# Tuning a minibinder against a Streptosporangiaceae protein

The target is a putative secreted protein from Streptosporangiaceae.

Target sequence: MPRLVPAAASLTLALALASGCANGGAVSHYGKVVQGERDTTVNVRVTPGDRFSLAVPDTTAAGEDWTLITPPDPKVSSYISEEHVEEPSGTPGSTYFVLNAKKPGTTDVVVSPCPSCPPATFHITVSDQQS

Starting binder: QHRRRVPVTIYINLDGEIYIVDLNVYFDEDDPDLNEITVEVVADDGAIVEYYIDGDYLYIVVTVGGRTIEFEIEKRLLRHLRTYRFFWDPDNYQ

The two are predicted to dock like this:
Amino acid sequence: MPRLVPAAASLTLALALASGCANGGAVSHYGKVVQGERDTTVNVRVTPGDRFSLAVPDTTAAGEDWTLITPPDPKVSSYISEEHVEEPSGTPGSTYFVLNAKKPGTTDVVVSPCPSCPPATFHITVSDQQS
Amino acid sequence: QHRRRVPVTIYINLDGEIYIVDLNVYFDEDDPDLNEITVEVVADDGAIVEYYIDGDYLYIVVTVGGRTIEFEIEKRLLRHLRTYRFFWDPDNYQ
């Protein structure tokens, strides 16, 4: 069965990268995964062009669901997706906020599981060189 | 046979114009290979939505505002997703 020509179709849509597809084939989906949790601040150091994700553990508390409160500064980092991932039976999953590092600078990302909950804060430094 | 539904929302920003595509992805969660995946378009906001399976990936192809954009979801991830939101913007990929 001839599938859609995967390389050509992917390359065509990767050439549509000028129109929006990420560096999909060259970068793992989550990239560097940085763990956080409520009521914490985590420092994140990445380099321009890096894919990275901010991961927070889900809870079983009713009415709680992680959401983005403060998005990254789009000059410093882009925001690609928000993914609510379940774990196999009975184990709480995680929520991933997937980003691309763009240009040197700093930005915060703040996420919270509920309006009154202590948030998770990620202080992101994008640097061309060692920090 | 358990049919699983994963909501997928795609936000596409074209020069300040926001398009929102709401989808449901269905599959048999008891099928270890996810051989049968169906995508239902709940709202397309004027976009043309197509999909196909290639190997380990589900590809969702959205044509809107003169652009064709491909989104991919690995099958292994799909069986663990509760929801998925994509955010597409030309500046996201420089």
């Amino acid at each position: 069965m001839p599938r859609l020509v995967p390389a050509a179709a992917s390359l065509t849509l990767a050439l549509a990268l000028a129109s929006g597809c990420a560096n999909g084939g060259a970068v793992s989906h989550y990239g560097k995964v940085v763990q956080g949790e409520r009521d914490t601040t985590v420092n994140v150091r990445v380099t321009p062009g890096d894919r990275f994700s901010l991961a927070v553990p889900d809870t079983t508390a009713a009415g709680e669901d992680w959401t983005l409160i403060t998005p990254p500064d789009p000059k410093v980092s882009s925001y690609i997706s928000e993914e609510h991932v379940e774990e196999p039976s009975g184990t709480p999953g995680s929520t991933y906020f997937v980003l691309n590092a763009k240009k040197p600078g700093t930005t915060d990302v703040v996420v919270s599981p509920c309006p009154s909950c202590p948030p998770a804060t990620f202080h992101i430094t994008v640097s061309d060189q060692q920090s | 046979q358990h049919r699983r539904r994963v909501p997928v929302t795609i936000y596409i920003n074209l020069d300040g114009e926001i398009y929102i595509v709401d989808l449901n992805v269905y599959f048999d969660e008891d099928d270890p290979d996810l051989n049968e995946i169906t995508v239902e378009v709940v709202a397309d906001d004027g976009a043309i939505v197509e999909y196909y399976i290639d190997g380990d990936y589900l590809y969702i192809v959205v044509t809107v505002g003169g652009r064709t954009i491909e989104f991919e979801i690995e099958k292994r991830l799909l069986r663990h997703l509760r929801t998925y939101r994509f955010f597409w913007d030309p500046d996201n990929y420089q």

All structures and effects on binding described here are computed predictions, not measurements.

## Step 1: Y52F + R82G + F87H

In the starting binder, Y52 rests on target L4. R82 makes a salt bridge with target D65 and hydrogen-bonds to target H84, while F87 lies against target Y79, I80 and S81. Modeled together, these substitutions appear to impair binding severely.

No reliable pose emerges. Glycine removes the salt bridge and is a poor strand former, a plausible but unisolated cause. The start remains the working design.

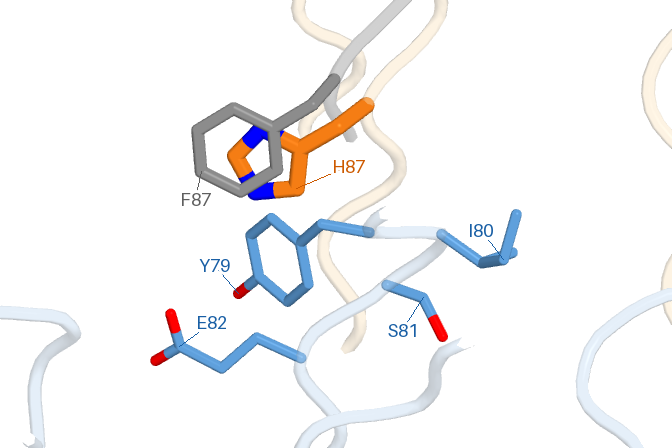
F87H near target Y79, I80, S81 and E82, with the old side chain gray, the new one orange and target residues blue. These views use one predicted model apiece and draw its polar contacts as dashes; the description keeps to bonds found in a majority of the models.

## Step 2: E74P + Y84M + Y93D

Binder E74 has no stable partner, Y84 touches target S81 and E83, and Y93 touches target I80. This form is predicted to perform far better than the start and becomes the working design.

In a shifted pose, P74 grazes target H29, M84 lies against target E83, D93 brushes target S78, and F86 gains target S81. Flexible methionine may let the binder's strand settle more comfortably, but the credit is shared.

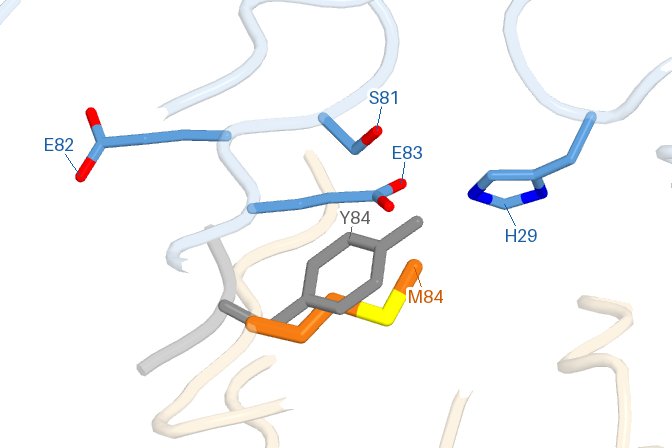
Y84M beside target H29, S81, E82 and E83.

## Step 3: P74I + T83L + F87Y

P74 grazes target H29, T83 pairs its backbone with target H84, and F87 covers target Y79 and S81. Once these substitutions are made, the binder is expected to grip more loosely, so they are dropped.

Backbone pairing survives and I74 reaches target A16, but Y87 loses target S81 and H80 leaves target P88. The added hydroxyl at position 87 may spoil a close fit.

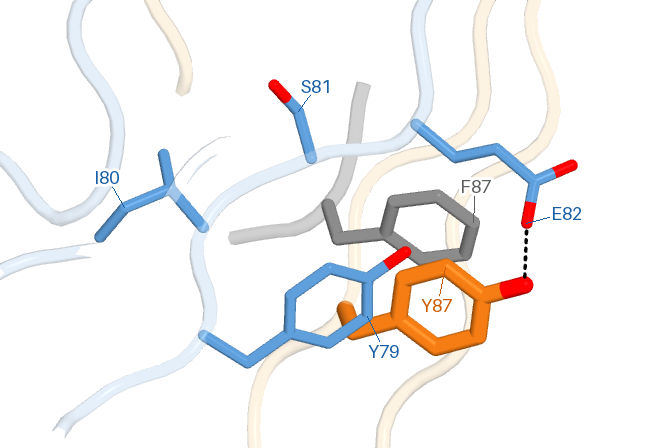
F87Y beside target Y79, I80, S81 and E82.

## Step 4: I69F + H80R + M84R

I69 skims target L11. H80, in the binder's helix, bonds to the backbone of target E86 and touches target P88, while M84 meets target E83. In the model, this combination greatly weakens binding and is discarded.

The pose is different, and F69 finds no lasting partner. R80 and R84 form salt bridges with target E87 and E83, respectively. Exposed charge pairs compete with water and may not repay the rearrangement.

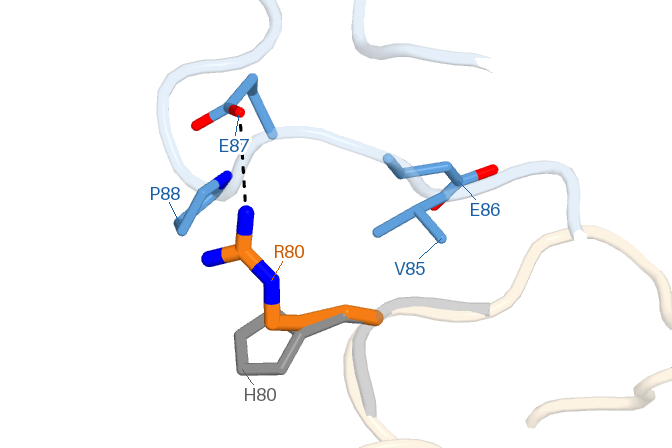
H80R near target V85, E86, E87 and P88, with the earlier binder overlaid on the new pose.

## Step 5: R85D + N92D

Binder R85 makes backbone bonds and a salt bridge with target E82, plus a hydrogen bond to target H84. Loop residue N92 has a backbone hydrogen bond with target K102. The doubly substituted form is predicted to outperform the working design and replaces it.

D92 now touches target S78. D85 keeps the backbone pairing but puts negative charge beside target E82, and H80 loses target P88. These contacts do not explain the gain.

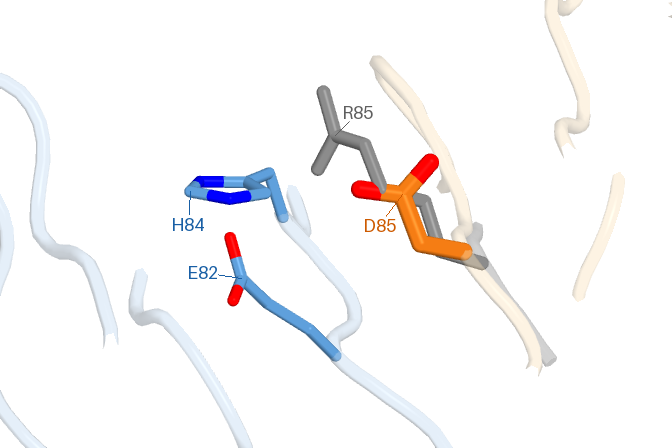
R85D beside target E82 and H84.

## Step 6: L77Y + M84F + F86M

Helix residue L77 leans on target H29, while M84 and F86 meet target E83 and S81. With these substitutions, the expected grip is far looser, and none is kept.

The model cannot place the binder reliably. Rigid rings at 77 and 84 could crowd the interface, or losing F86 could unsettle the strand.

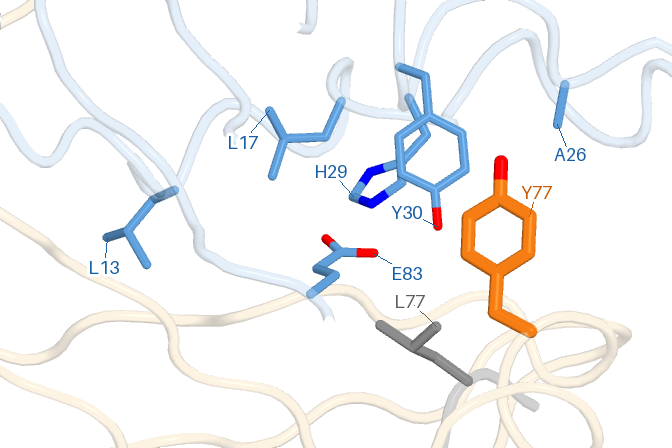
L77Y among target L13, L17, A26, H29, Y30 and E83.

## Step 7: L81W + T83Y

L81, just before the binder's pairing strand, lightly touches target E83, H84 and V85. T83 bonds to the backbone of target H84. As modeled, the pair badly impairs binding and is set aside.

No dependable complex forms. Two large aromatic groups may obstruct the close approach that backbone pairing requires.

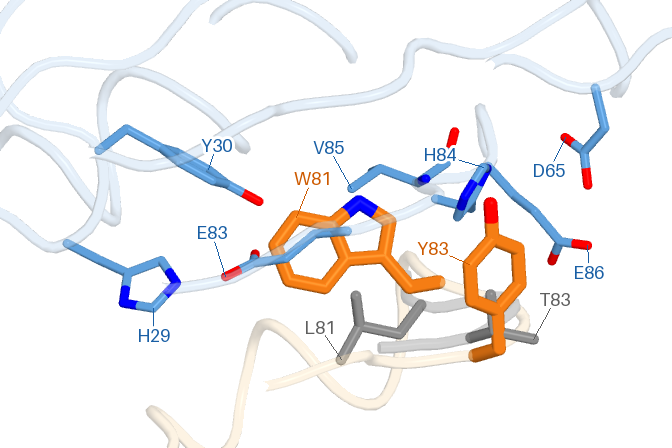
L81W + T83Y overlaid on the earlier pose, near target H29, Y30, D65 and E83 through E86.

## Step 8: L77I + H80M

L77 contacts target H29, and H80 pairs with the backbone of target E86. This form is predicted to fare far worse than the working design, which stays.

Its placement is uncertain, leaving no contacts to interpret. Isoleucine matches leucine in size but not shape, and methionine removes a ring; either could matter.

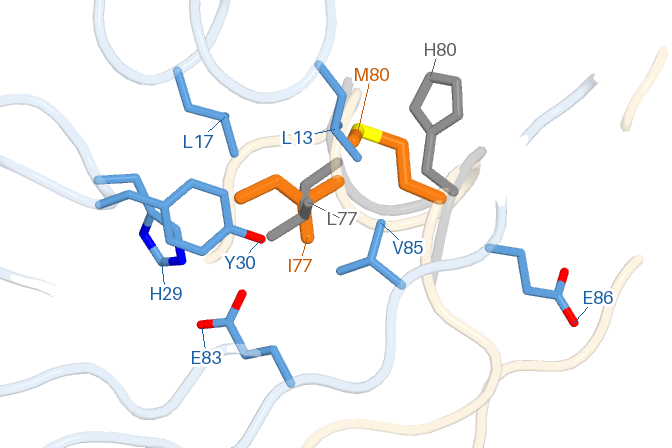
L77I + H80M overlaid on the earlier pose, near target L13, L17, H29, Y30, E83, V85 and E86.

## Step 9: P74M + T83H + D91E

Binder P74 rests on target H29, T83 pairs with target H84, and D91 has a backbone hydrogen bond with target K102. After these substitutions, the predicted hold is much weaker, so they are rejected.

Yet H83 hydrogen-bonds to target D65, E91 forms salt bridges with target K75 and K102, and R82 gains one with target D58. M74 only grazes target H29. Losing proline's rigidity may outweigh the added polar contacts.

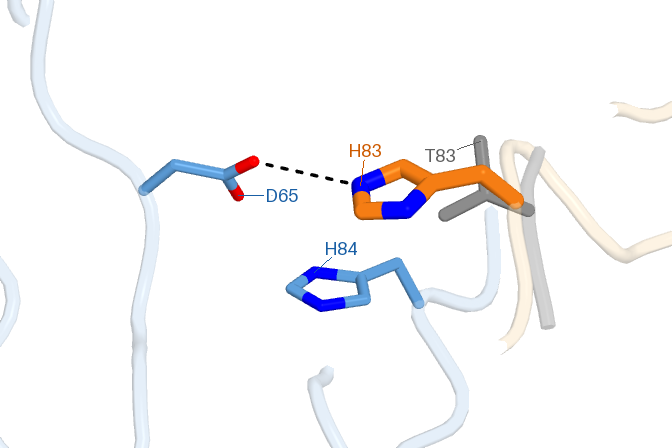
T83H beside target D65 and H84.

## Step 10: L77A + D85Q

L77 sits against target H29, and D85 pairs with target E82 despite their like charges. Computed binding falls sharply with these substitutions, and the working design stands.

Q85 removes the repulsion and lies against target E82, but A77 has no lasting contact. Alanine is probably too short to anchor the helix.

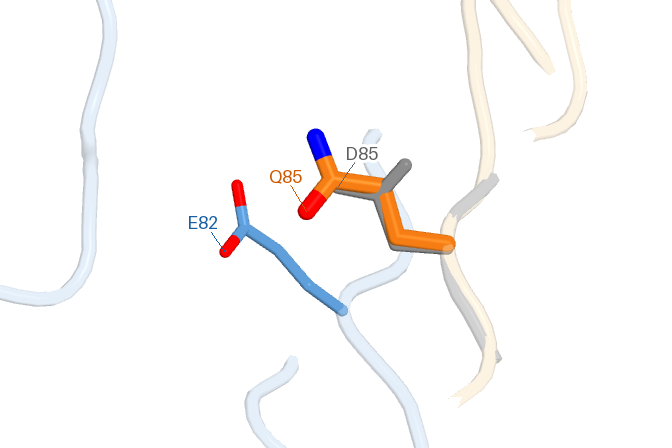
D85Q beside target E82, with the earlier binder overlaid on the new pose.

## Step 11: D85I + D91P

D85 faces target E82, and D91 has its backbone bond with target K102. This form is predicted to perform on a par with the working design and is not adopted.

I85 keeps the pairing and rests against target E82, while P91 loses contact and F87 leaves target S81. Gains and losses may cancel, but an acid at 85 seems dispensable.

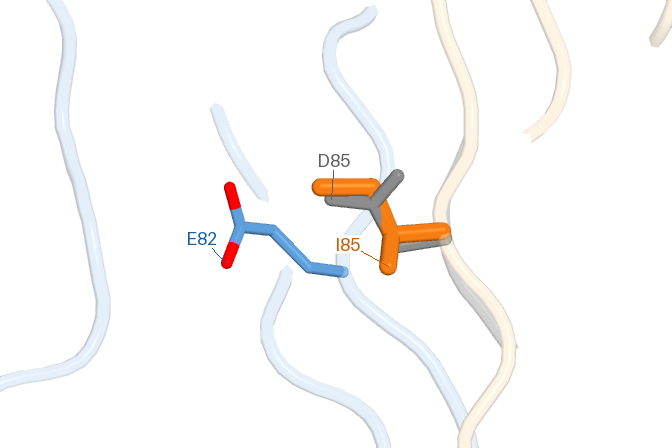
D85I beside target E82, with the earlier binder overlaid on the new pose.

## Step 12: L77V + H80Y

L77 touches target H29, and H80 bonds to the backbone of target E86. Once both are replaced, the binder is expected to grip more tightly, and this becomes the working design.

V77 nestles against target A26, H29 and Y30. Y80 keeps the backbone bond and restores contact with target P88. Binder Y57 and P74 gain target G25, and L81 settles against target E83. Compact valine may let the helix seat closer while tyrosine offers proline a broad ring, though neither is tested alone.

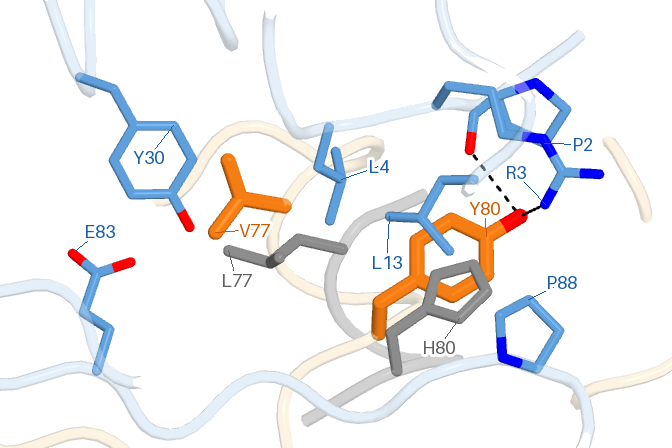
L77V + H80Y among target P2, R3, L4, L13, Y30, E83 and P88.

## Step 13: D85A + F86M

D85 pairs with target E82, and F86 brushes target I80 and S81. Modeling indicates a severe loss of binding, so both substitutions are dropped.

No trustworthy pose results. F86M also appears in step 6, hinting that this ring supports the strand despite its light target contact.

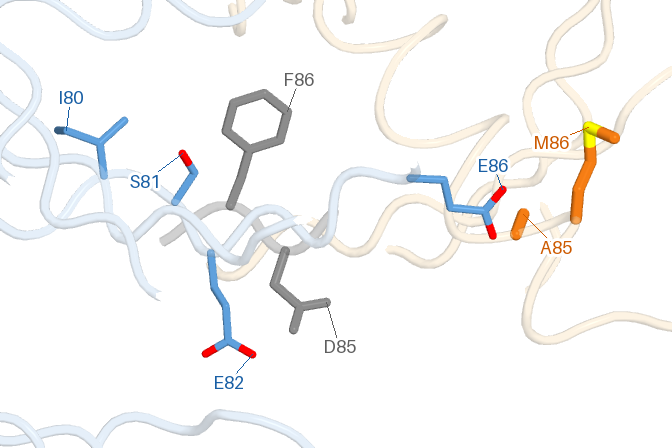
D85A + F86M overlaid on the earlier pose, near target I80, S81, E82 and E86.

## Step 14: L81V + D85S

L81 lies against target E83, and D85 beside target E82. This form is predicted to perform worse than the working design and is not kept.

S85 retains the pairing, but V81 only skims target Y30 and E83 through V85. Y57 loses target G25, and F87 loses its packing with target I80. Valine may be too short here.

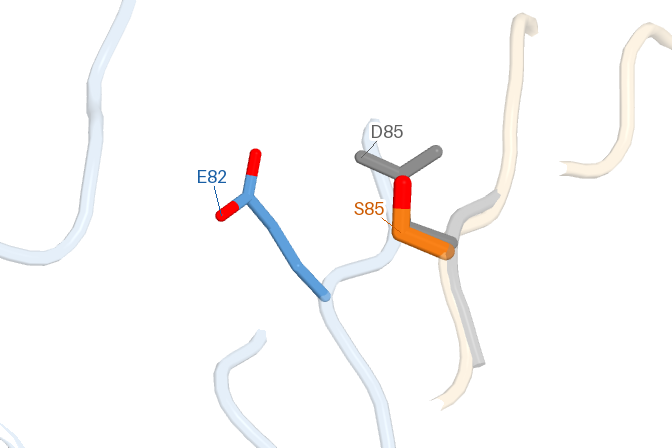
D85S beside target E82.

## Step 15: T83S + D85E + F87W

T83 and D85 pair with target H84 and E82, while F87 spans target Y79, I80 and S81. With these substitutions, the expected grip loosens greatly, and the working design remains.

The backbone bonds persist, but W87 packs only against target Y79. Y57 and P74 lose target G25, and V77 loses target A26. The larger ring may tilt the binder off these supports.

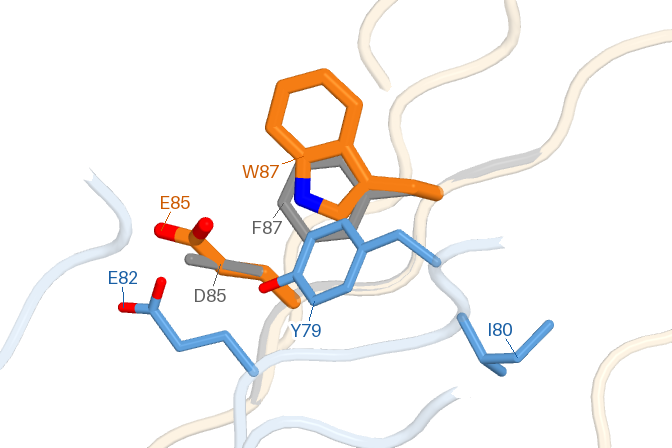
F87W + D85E near target Y79, I80 and E82, with the earlier binder overlaid on the new pose.

## Step 16: M84F + D91P

M84 rests on target E83, and D91 grazes target K102. The modeled effect is a large loss of binding, so the pair is discarded.

The binder finds no reliable position. Because D91P is tolerated in step 11, albeit in another background, suspicion falls on the rigid ring at 84.

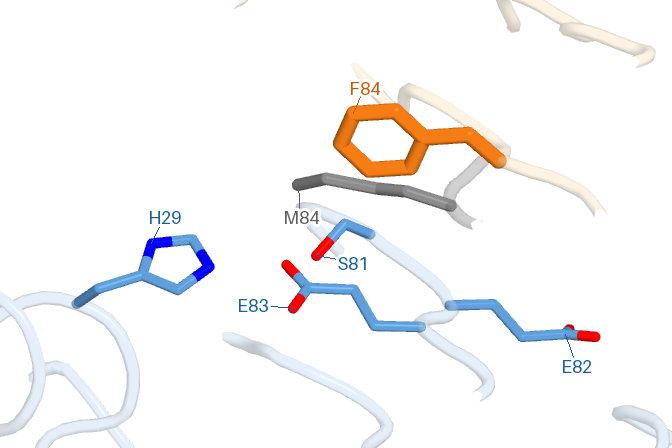
M84F beside target H29, S81, E82 and E83.

## Step 17: R76I + V77F

In the binder's helix, R76 touches target N23, and V77 meets target A26, H29 and Y30. This form is predicted to perform far worse than the working design and is rejected.

No credible pose appears. Phenylalanine may overfill valine's niche, though losing R76 could contribute.

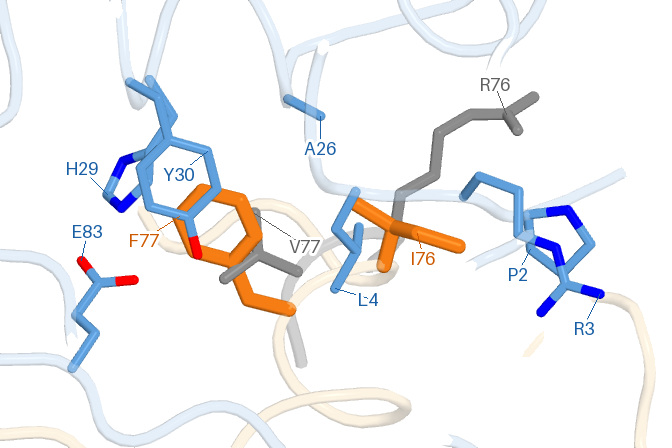
R76I + V77F overlaid on the earlier pose, near target P2, R3, L4, A26, H29, Y30 and E83.

## What this target wants

The best design comes from step 12 and carries E74P + L77V + H80Y + Y84M + R85D + N92D + Y93D. It has a confidently modeled interface and is predicted to bind far better than the start.

Final binder: QHRRRVPVTIYINLDGEIYIVDLNVYFDEDDPDLNEITVEVVADDGAIVEYYIDGDYLYIVVTVGGRTIEFEIPKRVLRYLRTMDFFWDPDDDQ

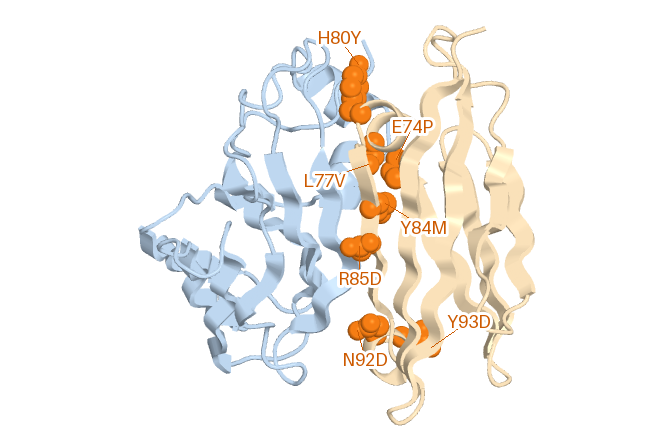
The final complex, with the target pale blue, the binder pale orange and substituted side chains as orange spheres.

The predictions favor backbone pairing between binder positions 80 to 87 and target I80, E82, H84 and E86. Along this stretch, they favor arginine at 82 for target D65, threonine at 83, flexible methionine at 84 and phenylalanine at 86 and 87. Position 85 can take aspartate or, apparently, isoleucine. Binder R4 adds a salt bridge with target E86.

Beside the strand, the favored fit places Y57, P74, R76 and compact V77 against target residues N23 through Y30, with Y80 on target P88 and L81 on target E83.

The predictions disfavor aromatic bulk at 77, 81 and 83, alanine at 77, phenylalanine or arginine at 84, and replacing either F86 or F87. Extra salt bridges alone are a poor guide. Because substitutions always come in groups, each positional preference remains an inference.